# Designing a minibinder for a gall midge kinase-like protein

The target is a nucleoside diphosphate kinase-like protein from the Cecidomyiini, a group of gall midges. Its site combines nonpolar side chains (F66, P69, L70, F73) with charged and polar ones, including K18, D20, R64, H65 and N119.

Target sequence: MSSSNVANKRELTLIILKPDAVQRGLIGKIIQRFEQKGLKLLALKLMMANEELLKEHYIEHANRHFFNPLLKFMSSGPVVPMVWEGLNAVKIAPKGKSDPSLSAPGTIRGDLSVDIERNLILGSDSVEAALREIDLWFKKEEMIKWSQNSNDIL

The binder has 68 residues, with two helices joined by a loop.

Starting sequence: MEEEEEEERRREYEELLAELEEIEEEEEEIDEKFQKGFYTPREYVIYMKYFKEEKEELRKRIEEILRQ

Structure prediction before any mutation:
Amino acid sequence: MSSSNVANKRELTLIILKPDAVQRGLIGKIIQRFEQKGLKLLALKLMMANEELLKEHYIEHANRHFFNPLLKFMSSGPVVPMVWEGLNAVKIAPKGKSDPSLSAPGTIRGDLSVDIERNLILGSDSVEAALREIDLWFKKEEMIKWSQNSNDIL
Amino acid sequence: MEEEEEEERRREYEELLAELEEIEEEEEEIDEKFQKGFYTPREYVIYMKYFKEEKEELRKRIEEILRQ
Repeated sequence: MSSSNVANKRELTLIILKPDAVQRGLIGKIIQRFEQKGLKLLALKLMMANEELLKEHYIEHANRHFFNPLLKFMSSGPVVPMVWEGLNAVKIAPKGKSDPSLSAPGTIRGDLSVDIERNLILGSDSVEAALREIDLWFKKEEMIKWSQNSNDIL
Repeated sequence: MEEEEEEERRREYEELLAELEEIEEEEEEIDEKFQKGFYTPREYVIYMKYFKEEKEELRKRIEEILRQ
């Protein structure tokens, strides 16, 4: 069993809506899905990604033939970086196929769910990657720490 | 000297093979991430196109060394 520190830690993750998601008018639908998963939004902005930012984001690929085409792809239109917080935020964020336990046949979600197209979203691969990427895309003052006012019983 | 030229050719050949293997490993990783939904089709096509070009360039250099 994981320690209480691991089991109870709230994680941050960076989610970037790619230019394709913005062009298709899917910003609101994607935000709704993350809120429905129980994640809390801490930061969000609409921006054009500049060359300096993208070079740092993709720095591991700086010497590759696909590097500049990739920068052109991500700068081809507005993007929406977002920071979400929650238990298992990195794992819950779309990284591939939907969680089979949530989409299994015979559940309401499994039979009729409308999946977010996961390829419209960049998500972080790990907690460590998420923290580094958040520092690249957001200044500290753009992050808002807040608590829900209704906790247990009103 | 002929011995120095042969050793230089051998080193370049081995370096090119190592680069080719590295690209093949990266290609597998990108394919796995694409299957997991991390990339749009546009991104995947970019990666695969330029991996193919990088590999072809290396293979041509290898062929040139082998003809020497």

All structures and binding effects here are computed and would need testing in the laboratory. Every swap is made in the binder, and each variant is compared with the baseline, the best design up to that point.

## The second helix and the approach to it

Q: Is this binder improved by Y47E?

A: It appears not; predicted binding worsens. Binder Y47, in the second helix, rests against target F66 and L70. With glutamate, the complex cannot be modelled reliably. A charge is probably a poor substitute for a ring on this greasy surface.

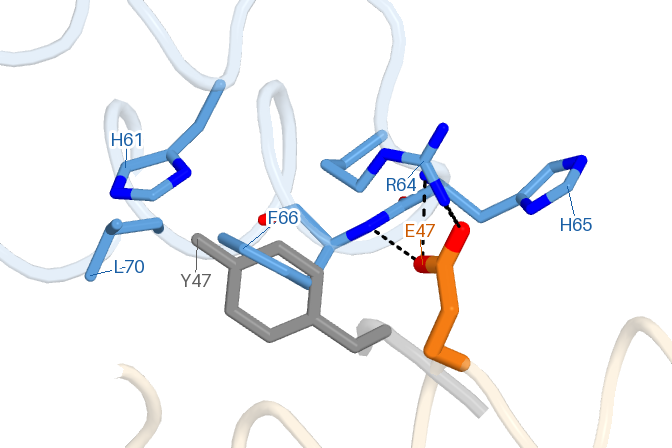
Y47E near target H65, F66 and L70, with the old side chain gray, the new one orange and target residues blue. The close-ups each come from a single predicted structure, whose polar contacts are dashed; the text follows the consensus of the predictions, so the two can differ.

Q: Is binding preserved, improved or reduced following E43D?

A: Reduced, by prediction. One turn earlier in the helix, binder E43 touches target K18 and F73 and forms a salt bridge with K18. Aspartate yields no dependable binding arrangement. It keeps the charge but is one carbon shorter, which suggests that reach matters.

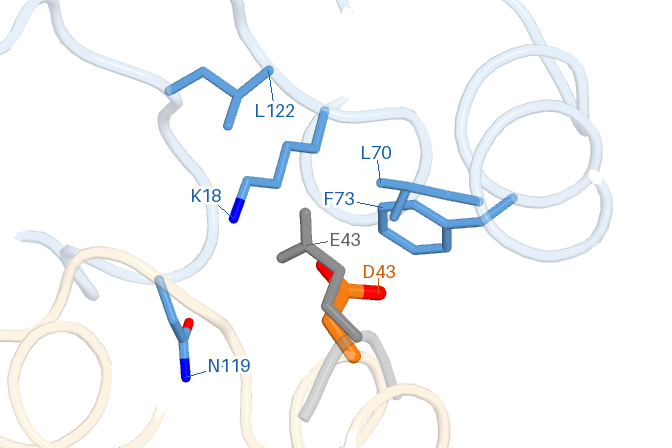
E43D, laid onto the baseline's pose, near target K18 and F73.

Q: What's the predicted effect of E43K?

A: Negative. The binder's placement becomes uncertain. Lysine has length, but it would bring a positive charge toward target K18, plausibly turning attraction into repulsion.

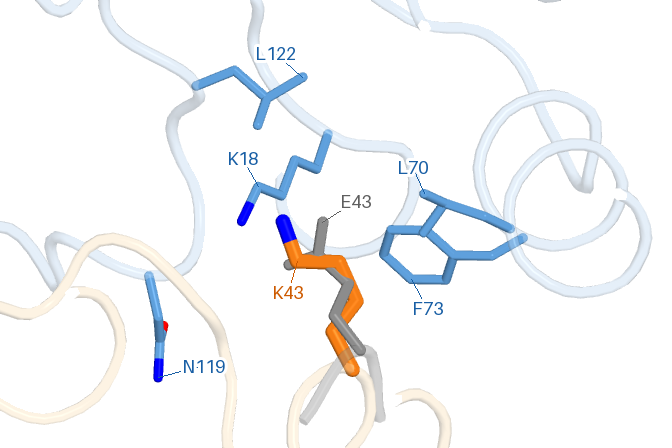
E43K, overlaid on the baseline's pose, beside target K18 and F73.

Q: Would E43F strengthen the binder's grip?

A: No, the predicted grip weakens, and no convincing complex emerges. Phenylalanine might seem a natural neighbour for target F73, but it cannot replace glutamate's salt bridge to K18.

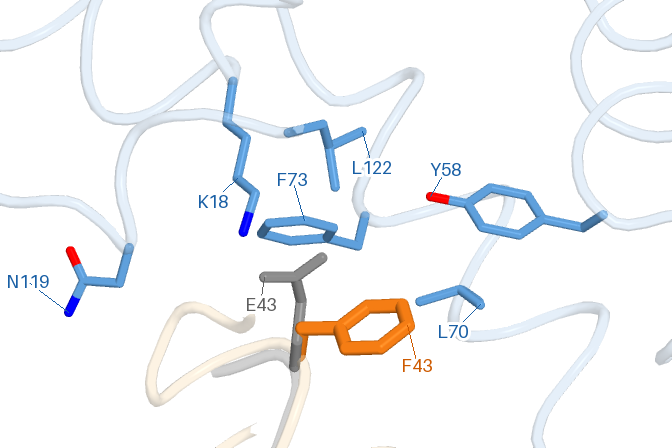
E43F, laid onto the baseline's pose, among target K18, Y58 and F73.

Q: Does T40K improve the binder?

A: It appears not; computed binding worsens. Binder T40, in the loop just before this helix, lies against target N119. Lysine leaves the binding arrangement in doubt, perhaps because a long, charged chain fits badly where compact threonine sits.

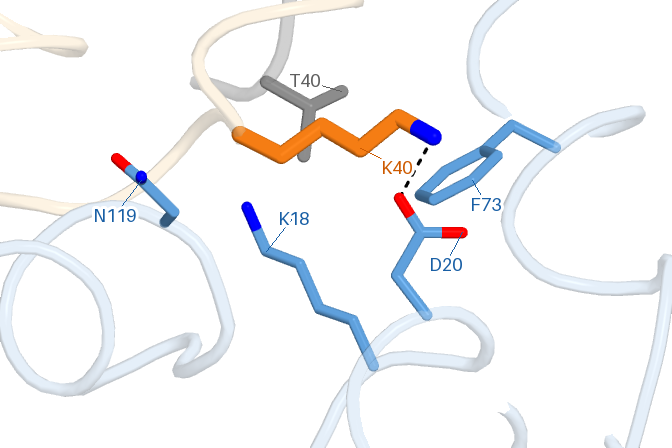
T40K with target K18, D20 and N119.

Q: Is binding preserved, improved or reduced by R42K?

A: Preserved, in the prediction. Binder R42, early in the second helix, makes a salt bridge with target D20 and leans on F73. Lysine keeps only the F73 contact, so that bridge seems dispensable here. With no gain, the baseline keeps arginine.

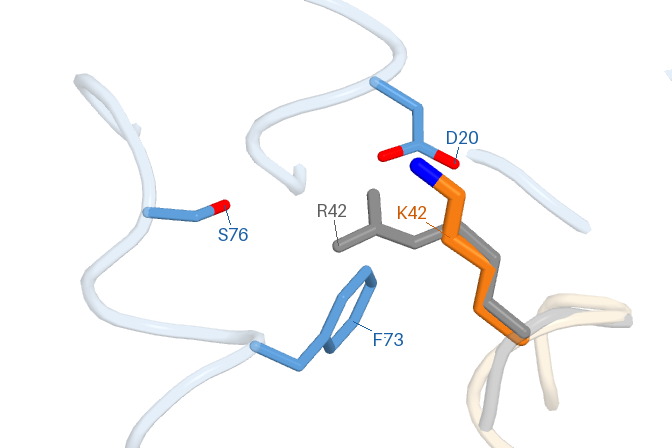
R42K beside target D20, F73 and S76.

Q: What does E43S do to predicted binding?

A: Negative, with no trustworthy placement of the binder. Serine can form hydrogen bonds, but it is uncharged and probably too short to span target K18 and F73 as glutamate does.

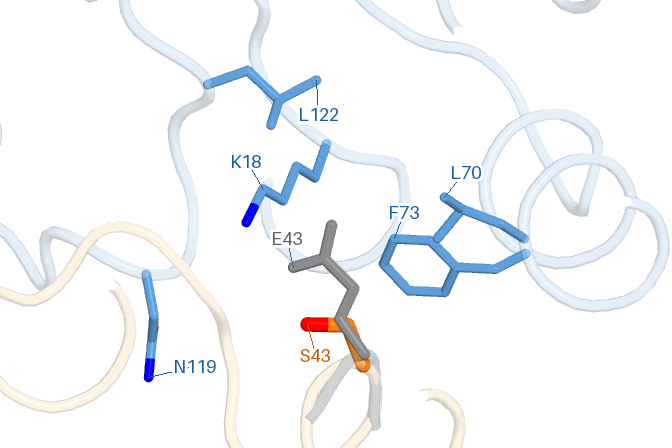
E43S, superimposed on the baseline's pose, near target K18 and F73.

Q: Would E43W tighten the binder's hold?

A: No, the hold is expected to loosen, and the modelled complex is unreliable. Tryptophan offers ample surface for target F73, yet gives K18 no countercharge and may crowd the space.

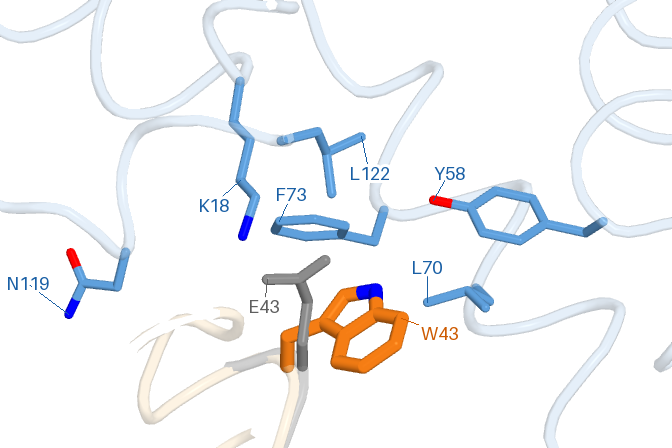
E43W, laid onto the baseline's pose, with target K18, Y58 and F73.

Q: Is the binder improved by E43Y?

A: It appears not; predicted binding worsens, and how the chains meet is unclear. Tyrosine combines a ring with a polar tip, but a neutral hydroxyl apparently cannot stand in for the carboxylate facing target K18.

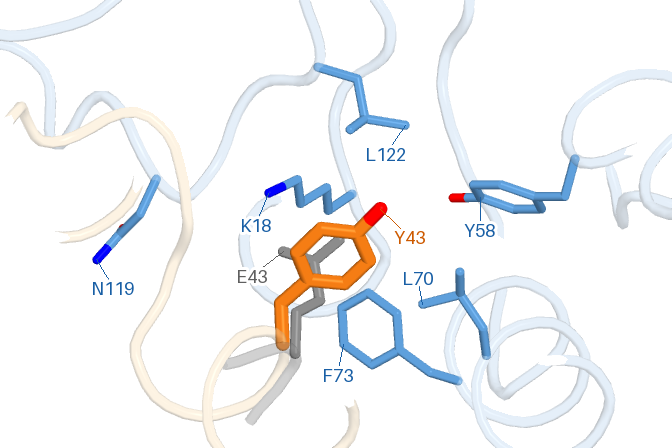
E43Y, overlaid on the baseline's pose, near target K18, Y58 and F73.

Q: Following E43I, is binding preserved, improved or reduced?

A: Reduced, as computed, with no credible fit to the target. Isoleucine could mimic the nonpolar part of glutamate beside target F73, but it would leave K18 without its charged partner.

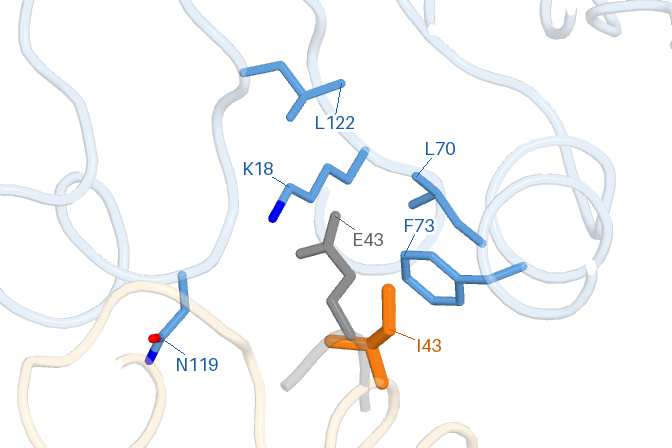
E43I among target K18, L70 and F73.

Q: What's the predicted effect of E43T?

A: Negative, again without a dependable complex. Threonine is short and neutral. Taken together, the swaps at binder position 43 suggest that pairing with target K18 takes both negative charge and glutamate's length.

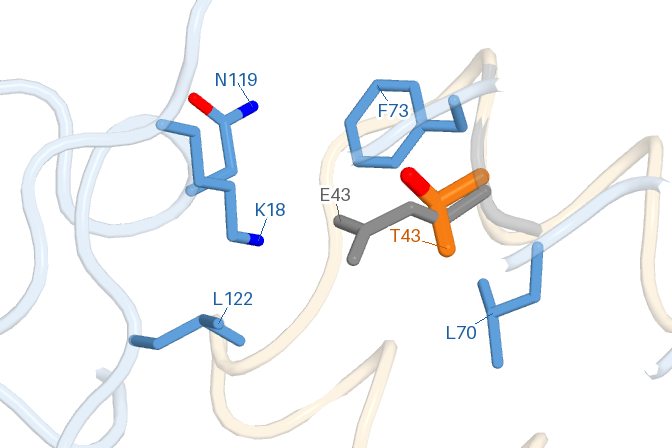
E43T, laid onto the baseline's pose, beside target K18 and F73.

## The connecting loop

Q: Would F38N strengthen how the binder grips the target?

A: Yes, predicted binding strengthens greatly, and this variant becomes the baseline. Both residues at this loop position make a backbone hydrogen bond to target K18, but the binder as a whole shifts. In its first helix, E19 and I23 now touch target H65, and E22 hydrogen-bonds to it. Meanwhile, binder Y47 loses target F66, and binder Y50 loses H65 and F66. Replacing a bulky ring with a small polar group may let the binder settle differently, though the local contact alone does not explain the gain.

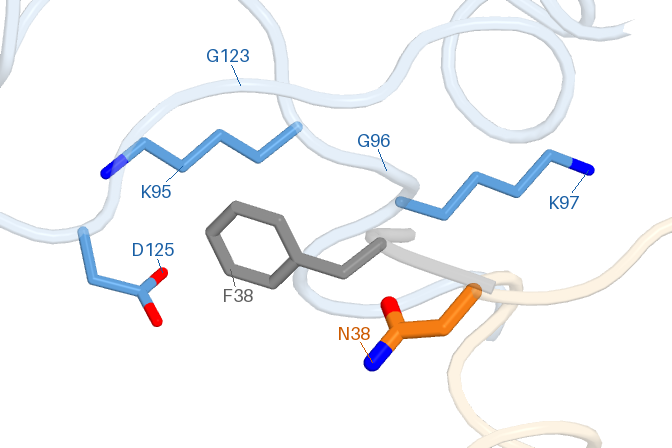
F38N near target K95, G96, K97, G123 and D125.

Q: Is this binder improved by Y39I?

A: It appears so; computed binding improves, and the swap joins F38N in the baseline. Binder Y39 only grazes target K18 and N119, whereas I39 makes a backbone hydrogen bond to N119. Binder Y47 also regains target F66. Since the new bond uses the main chain, isoleucine probably helps by letting the loop sit more favorably.

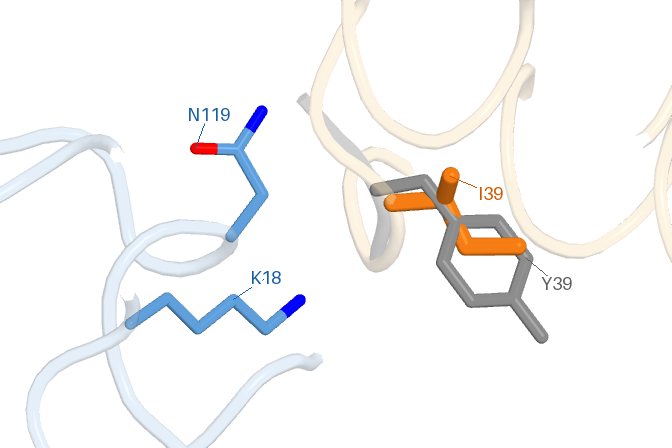
Y39I beside target K18 and N119.

Q: Is binding preserved, improved or reduced following N38D?

A: Preserved, by prediction. In the current baseline, binder N38 touches target G96 and K97 and hydrogen-bonds to the K97 backbone. Aspartate trades these contacts for a salt bridge with target R118, while keeping the backbone bond to K18. The exchange seems about even, so N38 stays.

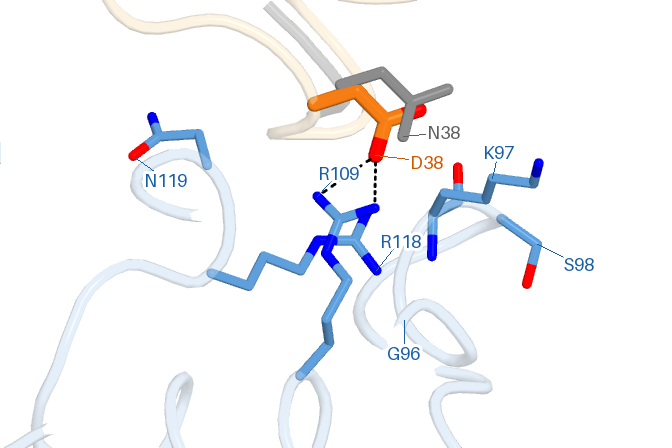
N38D with target G96, K97 and R118.

Q: What's the effect of T40S on predicted binding?

A: Negative. Binder T40 now hydrogen-bonds to target D20 and nestles against D20 and N119. Serine keeps the hydrogen bond and the N119 contact but loses the packing with D20, and binder N38 loses its backbone bond to target K18. Threonine's methyl group may steady the loop. With lysine also faring worse earlier, this position seems particular about shape.

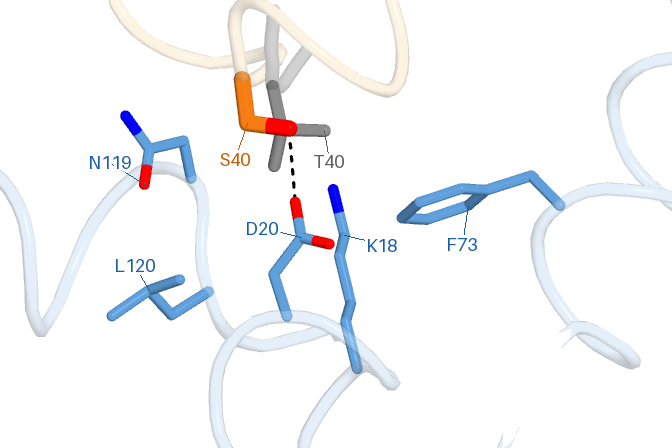
T40S near target K18, D20 and N119.

## Along the two helices

Q: Would Y47W strengthen the grip?

A: No, the predicted grip weakens sharply. Binder Y47 now lies across target F66, P69 and L70; tryptophan keeps only P69 and L70. Binder I46 also loses target P69, and binder Y50 loses target K72, although binder E43 gains packing against target K18. The larger ring probably disturbs how the helix seats. Given Y47E as well, this patch seems to want a ring of tyrosine's size.

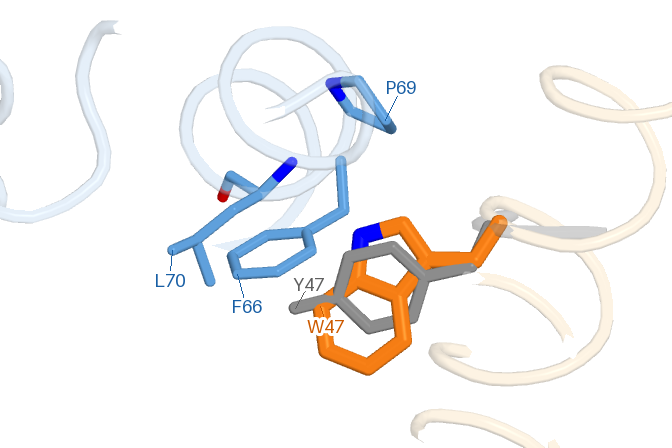
Y47W against target F66, P69 and L70.

Q: Does K36R make this a better binder?

A: It appears not; predicted binding hardly changes. Binder K36, at the end of the first helix, touches target S98 and shares a hydrogen bond with it, backbone to backbone. Arginine merely brushes target S98 and D99, while binder R42 gains packing against target D20. These changes may offset each other, and K36 remains.

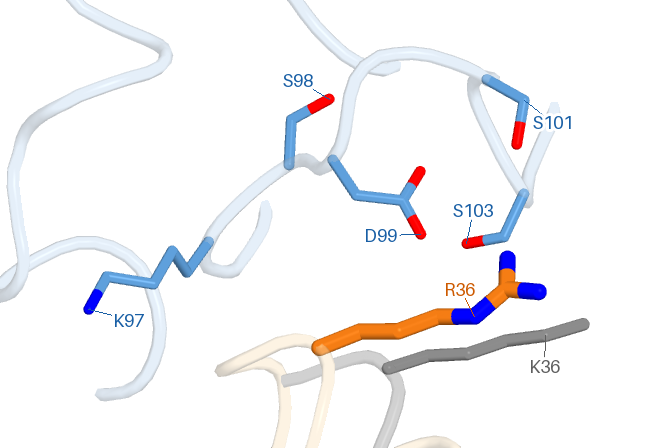
K36R near target K97, S98 and D99.

Q: Is binding preserved, improved or reduced by F51Y?

A: Reduced, in the prediction. Binder F51, in the second helix, sits against target H65 and F66. Tyrosine makes only glancing contact with them, and binder Y50 loses target K72. The added hydroxyl may be hard to accommodate, nudging the ring away.

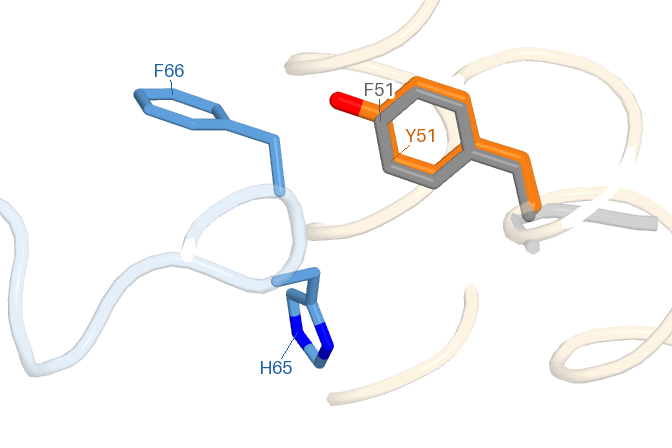
F51Y beside target H65 and F66.

## The whole interface

The best design carries F38N and Y39I. It is predicted to bind far better than the start, and its interface is modelled with confidence.

Final sequence: MEEEEEEERRREYEELLAELEEIEEEEEEIDEKFQKGNITPREYVIYMKYFKEEKEELRKRIEEILRQ

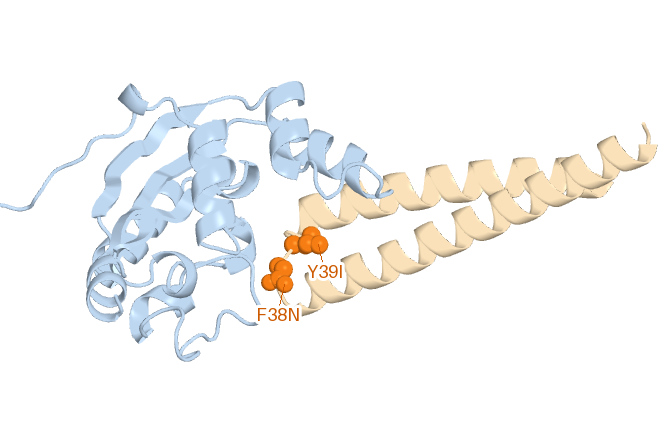
The final complex, with the target pale blue, the binder pale orange and the changed side chains, N38 and I39, as orange spheres.

What does this target want from a binder? The predictions favor glutamate at binder position 43, with the charge and reach to meet target K18. They favor tyrosine at 47, across target F66, P69 and L70, and phenylalanine at 51, against target H65 and F66.

In the binder's loop, they favor a small polar residue at 38, either asparagine or aspartate, with isoleucine at 39 and threonine at 40. This stretch hydrogen-bonds to target K18, N119 and D20. Binder positions 36 and 42 accept either lysine or arginine.

Other modelled contacts are untested by swaps. Binder E19, E22, I23, E26 and E54 gather around target H65, while binder E26 and E29 form salt bridges with target R64. Binder I46 and Y50 cover target P69.

The predictions argue against shortening, neutralizing or reversing the charged side chain at 43, and against bulky rings at 38 and 39. They also disfavor lysine or serine at 40, glutamate or tryptophan at 47, and an added hydroxyl at 51.